The target is phosphoribosyl-AMP cyclohydrolase from Chloroherpeton thalassium.

Target sequence: MKESEGIDVKLMDIVRFDKNGLIPAITQDYETGKVLMLAYMNKESLEVTLKERKACYWSRSRQELWLKGATSGNFQEVMQISIDCDADAILLKVKQKGGACHVGYYSCFYRQVENDNSSLSICDKLVFDAEEVYGKSNKK

Starting nanobody binder, numbered sequentially along its chain: QLQLVESGGGLVQAGGSMRLSCAASRNVEGYLMGWHRQAPGKQRELVAKIVISVPYYADSVKGRFTISRDNTKNTVYLQMNSLKVEDTAVYYCAAVDGDPDKEYWGQGTQVTVSS

In silico complex, binder last:
Amino acid sequence: MKESEGIDVKLMDIVRFDKNGLIPAITQDYETGKVLMLAYMNKESLEVTLKERKACYWSRSRQELWLKGATSGNFQEVMQISIDCDADAILLKVKQKGGACHVGYYSCFYRQVENDNSSLSICDKLVFDAEEVYGKSNKK
Amino acid sequence: QLQLVESGGGLVQAGGSMRLSCAASRNVEGYLMGWHRQAPGKQRELVAKIVISVPYYADSVKGRFTISRDNTKNTVYLQMNSLKVEDTAVYYCAAVDGDPDKEYWGQGTQVTVSS
């Protein structure tokens, strides 16, 4: 039996990856509409996302698949996938527990430029302790 | 804090089979799990990886090796069939989380394929 569970090779033919094999993906909270993060996908990460319905990105710095939430257990469950009019960007609408940001905020866009264009303010709440989840496991 | 321990390596005749195991100290269901190998004088290379249930293989092992997992035992396997002398290497289990960037590696298990 084929393993294409509702999404087949034809979708992969429609999306337009750039010359580096990447497509930007915007991730949005399914229930509130809050924009959570911007990341990149390649063919492999998009295939995982479609098959497993958990957001999987491509880390450009590591050159490797990035399953969001692996250590924290706070996966981004994909409820809806859309492509833009040129098919060169992906919108993921997700149910997210915890936060998208590794520093502990619900959204990676937790800093707002003030109207004077010379300062930042925090515009989101911490939803987990990043040191407890990530940092202490690396100490001897 | 995640510890990975490989086992199952040893000496095998060319054309033979061997299964490697990677026991994790806790649940690794959400990690990108993989097997890498390093032959003497060569760079470490990816052999196989699995994300949740989706496997990927290096071209040199496609059709001969199978990666799998048993989440009830926190264990990842590499079934190696039709082994070649070129498969001789130390095989390492890895678990990768990209947020934050953390990699966990086992100490490796030697696989030696004799002609």

All structures and binding outcomes here are computed, and none has been measured.

What happens when the binder's CDR2 loop takes the mutation S53H?

Prediction: Binding is expected to stay about the same, so the starting design remains the baseline. Serine hydrogen bonds to target E52. The histidine cannot be placed reliably, so contacts do not explain the result.

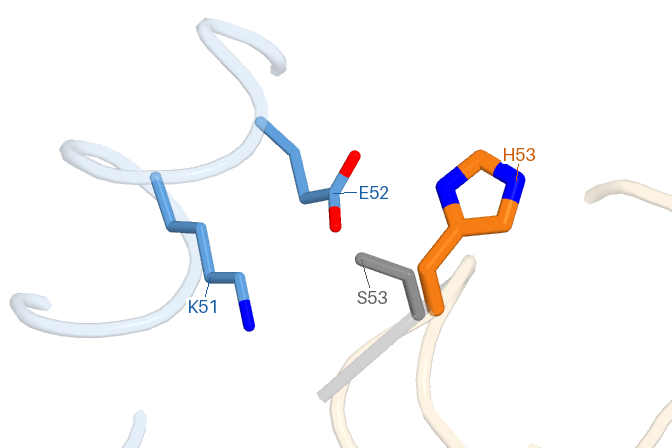
S53H near target K51 and E52, with the old side chain gray, the new one orange and target residues blue. Here and below, any dashes link polar atoms that lie close in one sampled model; the discussion ignores those that don't recur across predictions.

How does V54S, one position along, fare?

Prediction: This design is less likely to bind, by the model, and is set aside. Valine rests against V48, K51 and E52 on a target helix. Serine's position is uncertain, but a small polar group probably covers that surface poorly.

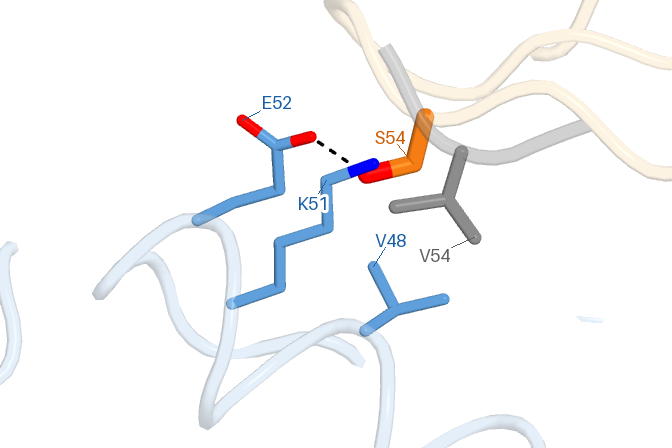
V54S beside target V48, K51 and E52.

What does removing a CDR2 hydroxyl with Y56F do?

Prediction: It brings a large predicted gain and becomes the baseline. Tyrosine touches target E44 and V48 and hydrogen bonds to the E44 backbone. Phenylalanine gives up the bond, keeps both neighbors and adds target E47 and L65. Without a hydroxyl to satisfy, the ring may settle more closely against the helix.

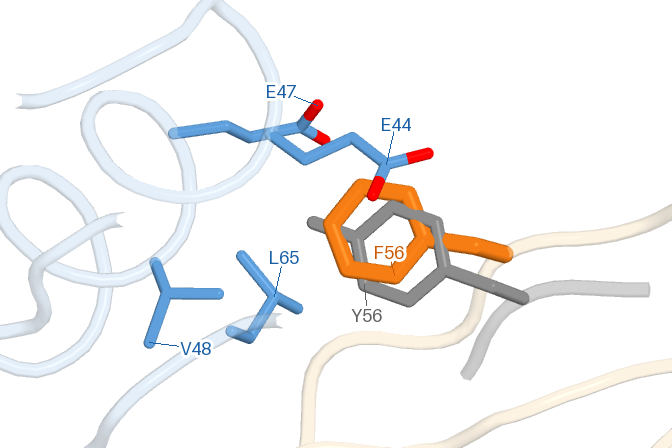
Y56F among target E44, E47, V48 and L65.

With F56 in place, does the CDR2 mutation I52L matter?

Prediction: Little change is computed, and the baseline keeps I52. Both isomers lie against target E52, K54 and L67, suggesting that either shape suits this patch.

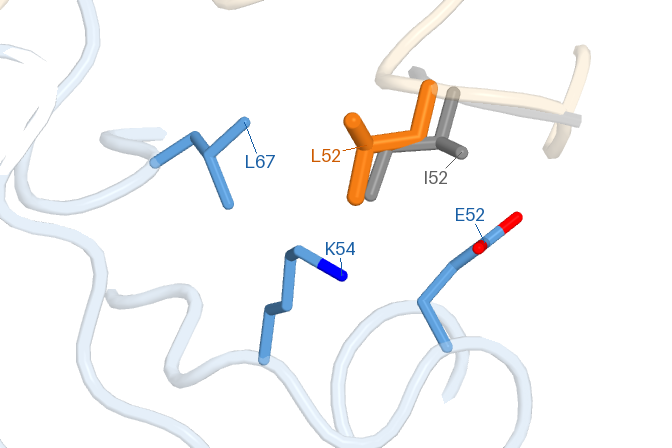
I52L with target E52, K54 and L67.

What if D99I replaces a charge in CDR3 with a hydrophobic side chain?

Prediction: The design is expected to be a weaker binder, so D99 stays. Aspartate forms a salt bridge with target K68, hydrogen bonds to target H102 and touches target Y134. Isoleucine loses these interactions while still lying against target W66 and H102. The site appears to reward aspartate's polar bonds.

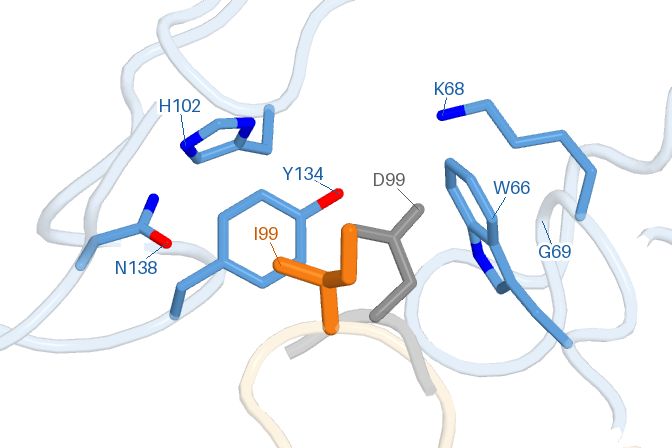
D99I amid target W66, K68, H102 and Y134.

How does the slightly larger side chain of V96I, also in CDR3, affect binding?

Prediction: The mutation is computed to be about neutral and is not kept. Valine only grazes target R62, and isoleucine only grazes target R62 and E64, so the position seems peripheral.

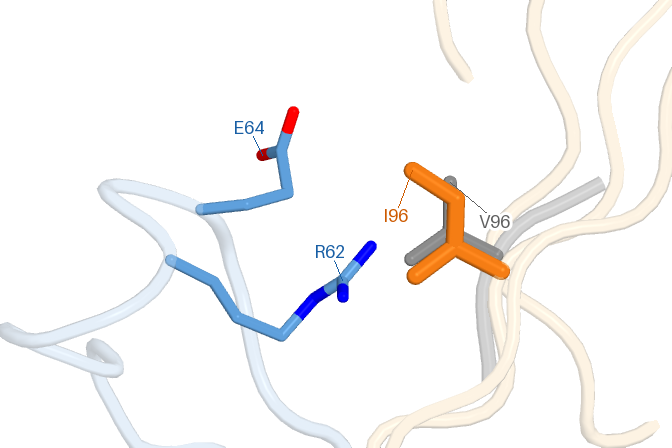
V96I near target R62 and E64.

What comes of placing tryptophan in both loops, with V54W and D99W?

Prediction: A large predicted loss follows, and the baseline stands. Binder V54 fits against the target helix, while D99 bonds with target K68, T71 and H102. Neither tryptophan has a dependable modelled position. Crowding is plausible, but the blame cannot be assigned to either mutation.

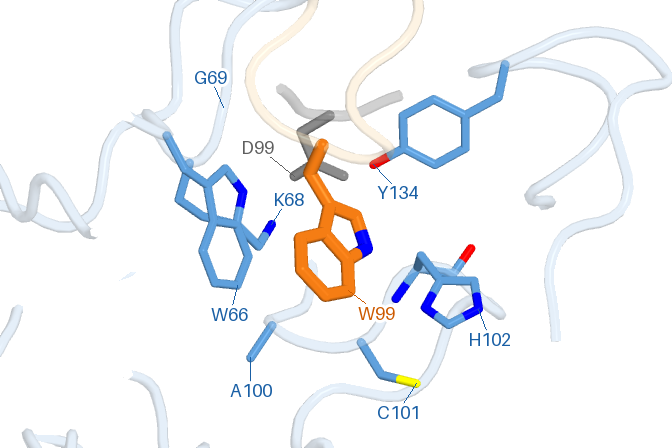
D99W with target W66, K68, H102 and Y134.

And if CDR3 takes D99Y together with P100S?

Prediction: The pair is computed to be unfavorable and is dropped. Tyrosine keeps contact with target W66, H102 and Y134 and hydrogen bonds to H102, but lacks the salt bridge to target K68. Serine loses proline's contact with target Y134 and merely brushes target R62. Either change could be responsible.

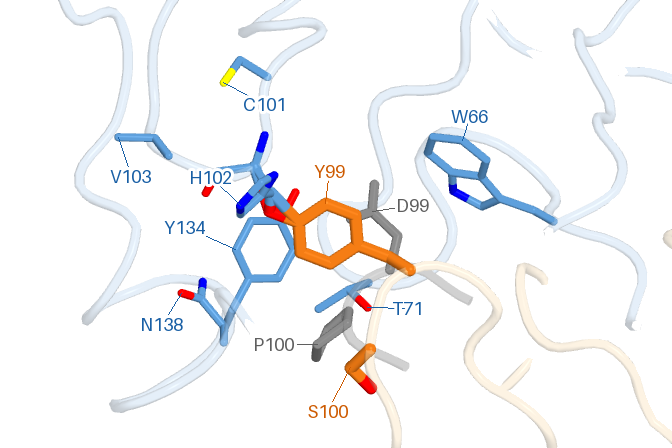
D99Y and P100S near target W66, H102 and Y134.

What is the effect of trading another CDR3 charge for a ring, with D101Y?

Prediction: The design is about as likely to bind, by the model, and D101 stays. Tyrosine still leans on target R62, without aspartate's salt bridge. That bridge may contribute little, or shifts elsewhere, including a backbone hydrogen bond from binder G98 to target W66, may compensate.

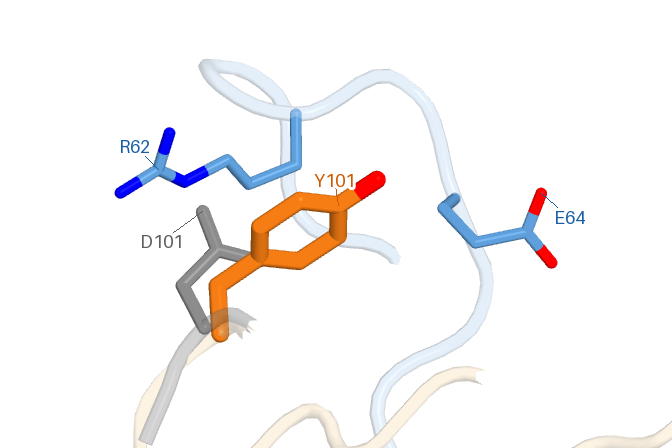
D101Y beside target R62 and E64.

How do V51L and I52R behave together in CDR2?

Prediction: They give a slight predicted loss and are not kept. Leucine adds target L65 to valine's contacts with target V48 and L67. Arginine keeps isoleucine's neighbors and forms a salt bridge with target E52, but also sits near the positive target K54. Repulsion may offset the new contacts, though neither mutation is tested alone.

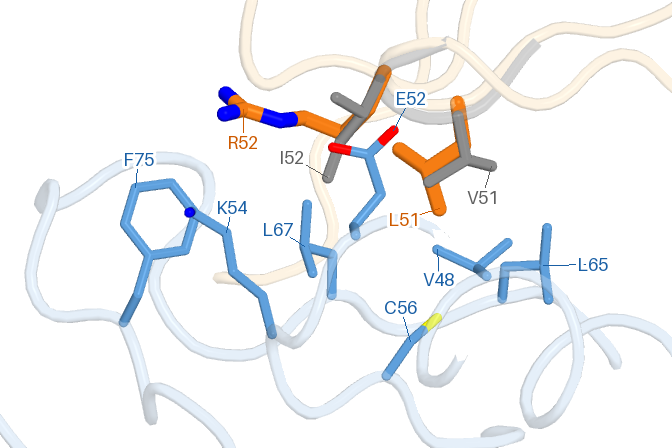
V51L and I52R among target V48, E52, K54, L65 and L67.

What follows when P100E replaces the proline in CDR3?

Prediction: This design is expected to be a stronger binder and becomes the baseline. Glutamate keeps the contact with target Y134 and also reaches target T71. Binder D99 exchanges its hydrogen bonds to target T71 and H102 for bonds to the backbone of target G69 and A70. The gain may come from this rearrangement of the loop.

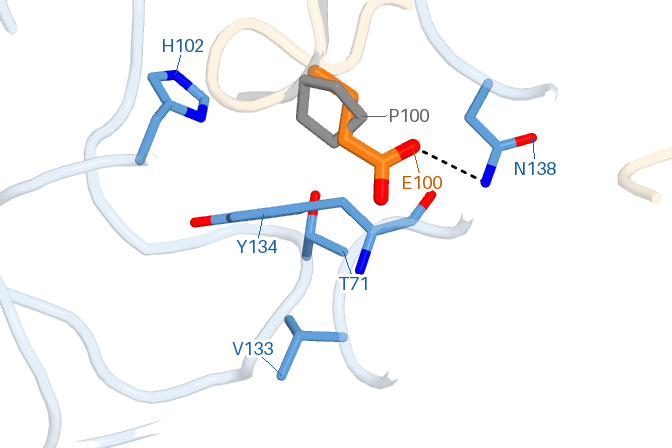
P100E with target T71, H102 and Y134.

From there, what do I52L and E100L do in combination?

Prediction: They are computed to be slightly favorable, and both enter the baseline. Binder L52 keeps the contacts with target E52, K54 and L67, while L100 holds target Y134 but leaves T71. I52L was neutral earlier, which hints at E100L as the source, but the contacts offer no clear reason.

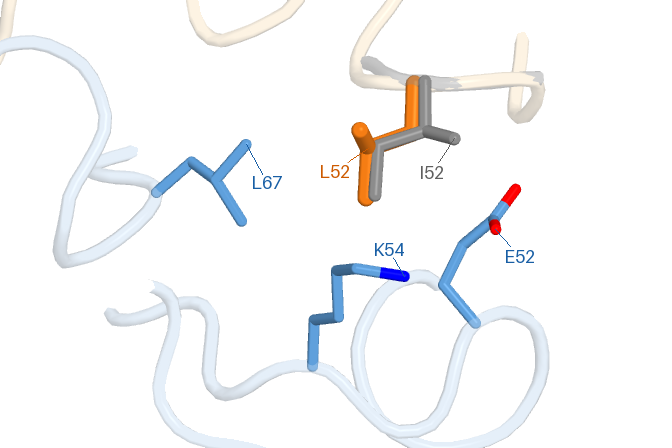
I52L against target E52, K54 and L67.

What about S53K in CDR2 with L100W in CDR3?

Prediction: No real change in binding is expected, and the baseline holds. Lysine keeps the backbone hydrogen bond to target E52 and lies against it, but loses serine's side-chain bond. Tryptophan adds a contact with target V133 and a hydrogen bond to target Y134. A wider contact surface need not bring a predicted gain.

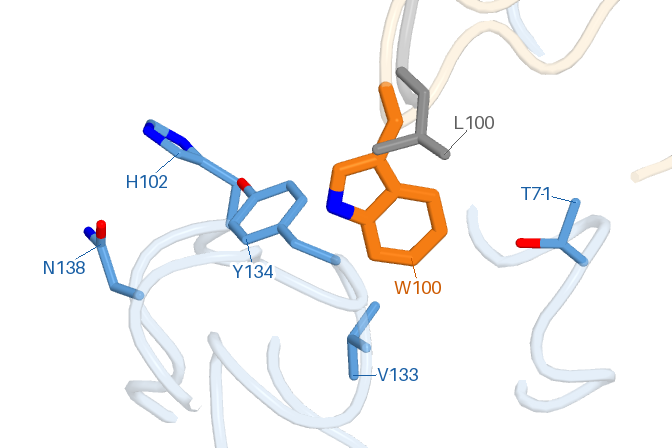
L100W near target V133 and Y134.

How does the binder respond to V54W paired with G98D?

Prediction: It is far less likely to bind, by the model, and neither mutation is kept. In the baseline, V54 nestles against target E47, V48, K51 and E52, and G98 skims target R62 and W66. Neither replacement can be located with confidence. Both add bulk where room may be limited.

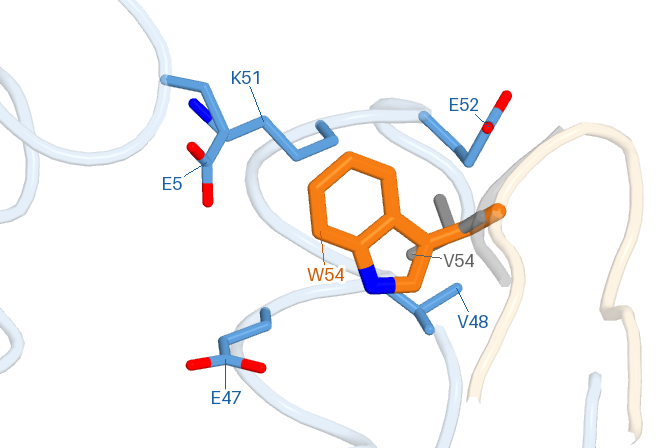
V54W beside target E47, V48, K51 and E52.

What happens when K49V puts a short, uncharged side chain in CDR2?

Prediction: The result is a large predicted loss, so K49 stays. Lysine forms salt bridges with target E44 and E64, whereas valine makes no lasting contact with the target. These acidic residues probably need a positive partner long enough to reach them.

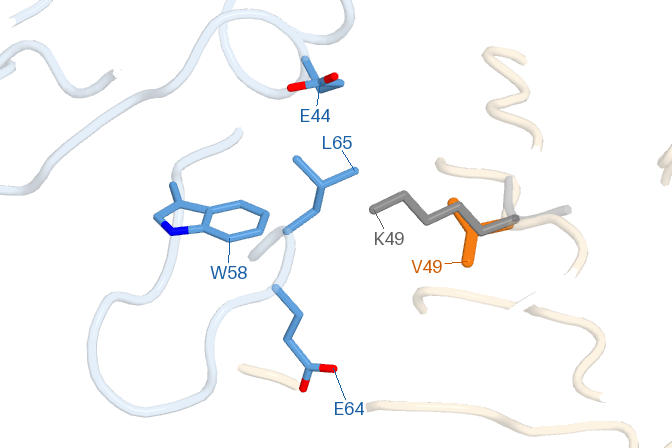
K49V with target E44, W58, E64 and L65.

Do the arginines of S53R and L100R change the picture?

Prediction: Computed binding is about level, and the baseline is unchanged. Binder R53 replaces serine's side-chain hydrogen bond to target E52 with a salt bridge. R100 keeps leucine's contact with target Y134, bonds to its backbone and reaches target T71. The cost of drawing charges out of water may cancel these additions.

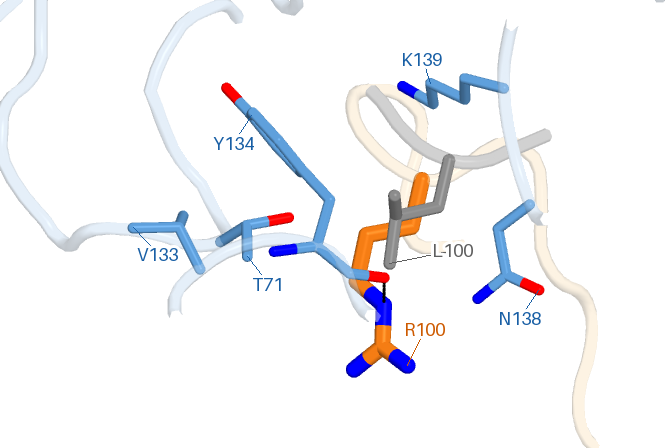
L100R near target T71, Y134 and K139.

What do the larger hydrophobic side chains of V54F and G98I bring?

Prediction: The design is expected to be a much weaker binder and is set aside. Phenylalanine reaches target S4 and I7 but leaves E52, and isoleucine presses on target R62, E64 and W66, where glycine made little contact. Binder V51, L52 and S53 each lose an interaction, suggesting that added bulk at one or both sites displaces CDR2.

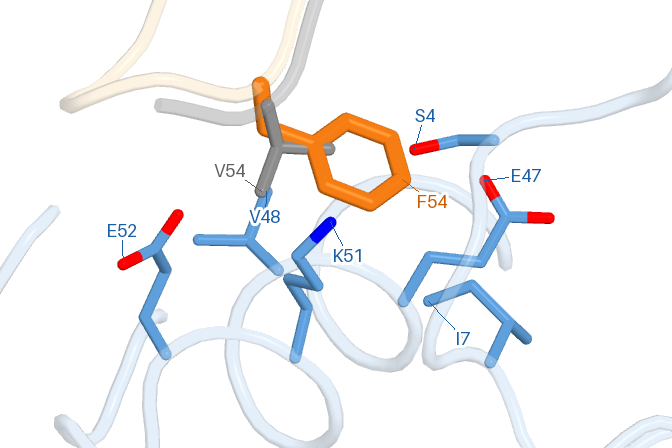
V54F among target S4, I7, E47, V48, K51 and E52.

The best design overall carries I52L, Y56F and P100L relative to the start. It is far more likely to bind, by the model, and its interface is predicted with moderate confidence.

Final sequence: QLQLVESGGGLVQAGGSMRLSCAASRNVEGYLMGWHRQAPGKQRELVAKIVLSVPFYADSVKGRFTISRDNTKNTVYLQMNSLKVEDTAVYYCAAVDGDLDKEYWGQGTQVTVSS

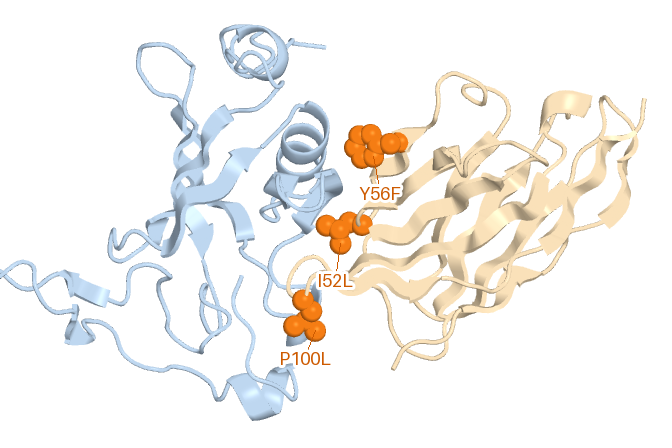
The final complex, with the target pale blue, the binder pale orange and the side chains changed by I52L, Y56F and P100L as orange spheres.

The predictions favor a binder anchored by CDR2. Position 49 wants a long positive side chain between target E44 and E64. Position 56 prefers phenylalanine to tyrosine against the target helix and L65. Compact valines suit 51 and 54, and either leucine or isoleucine suits 52. In CDR3, the predictions favor aspartate at 99, making polar bonds around target W66, G69 and A70, and leucine or glutamate over proline at 100, beside target Y134. Binder positions 53, 96 and 101 tolerate the replacements tried.

The predictions argue against a short neutral residue at 49, serine at 54 and hydrophobic replacements at 99. Aromatic bulk at 54, a side chain at 98 and arginine at 52 also deserve caution, although each appears only alongside another mutation.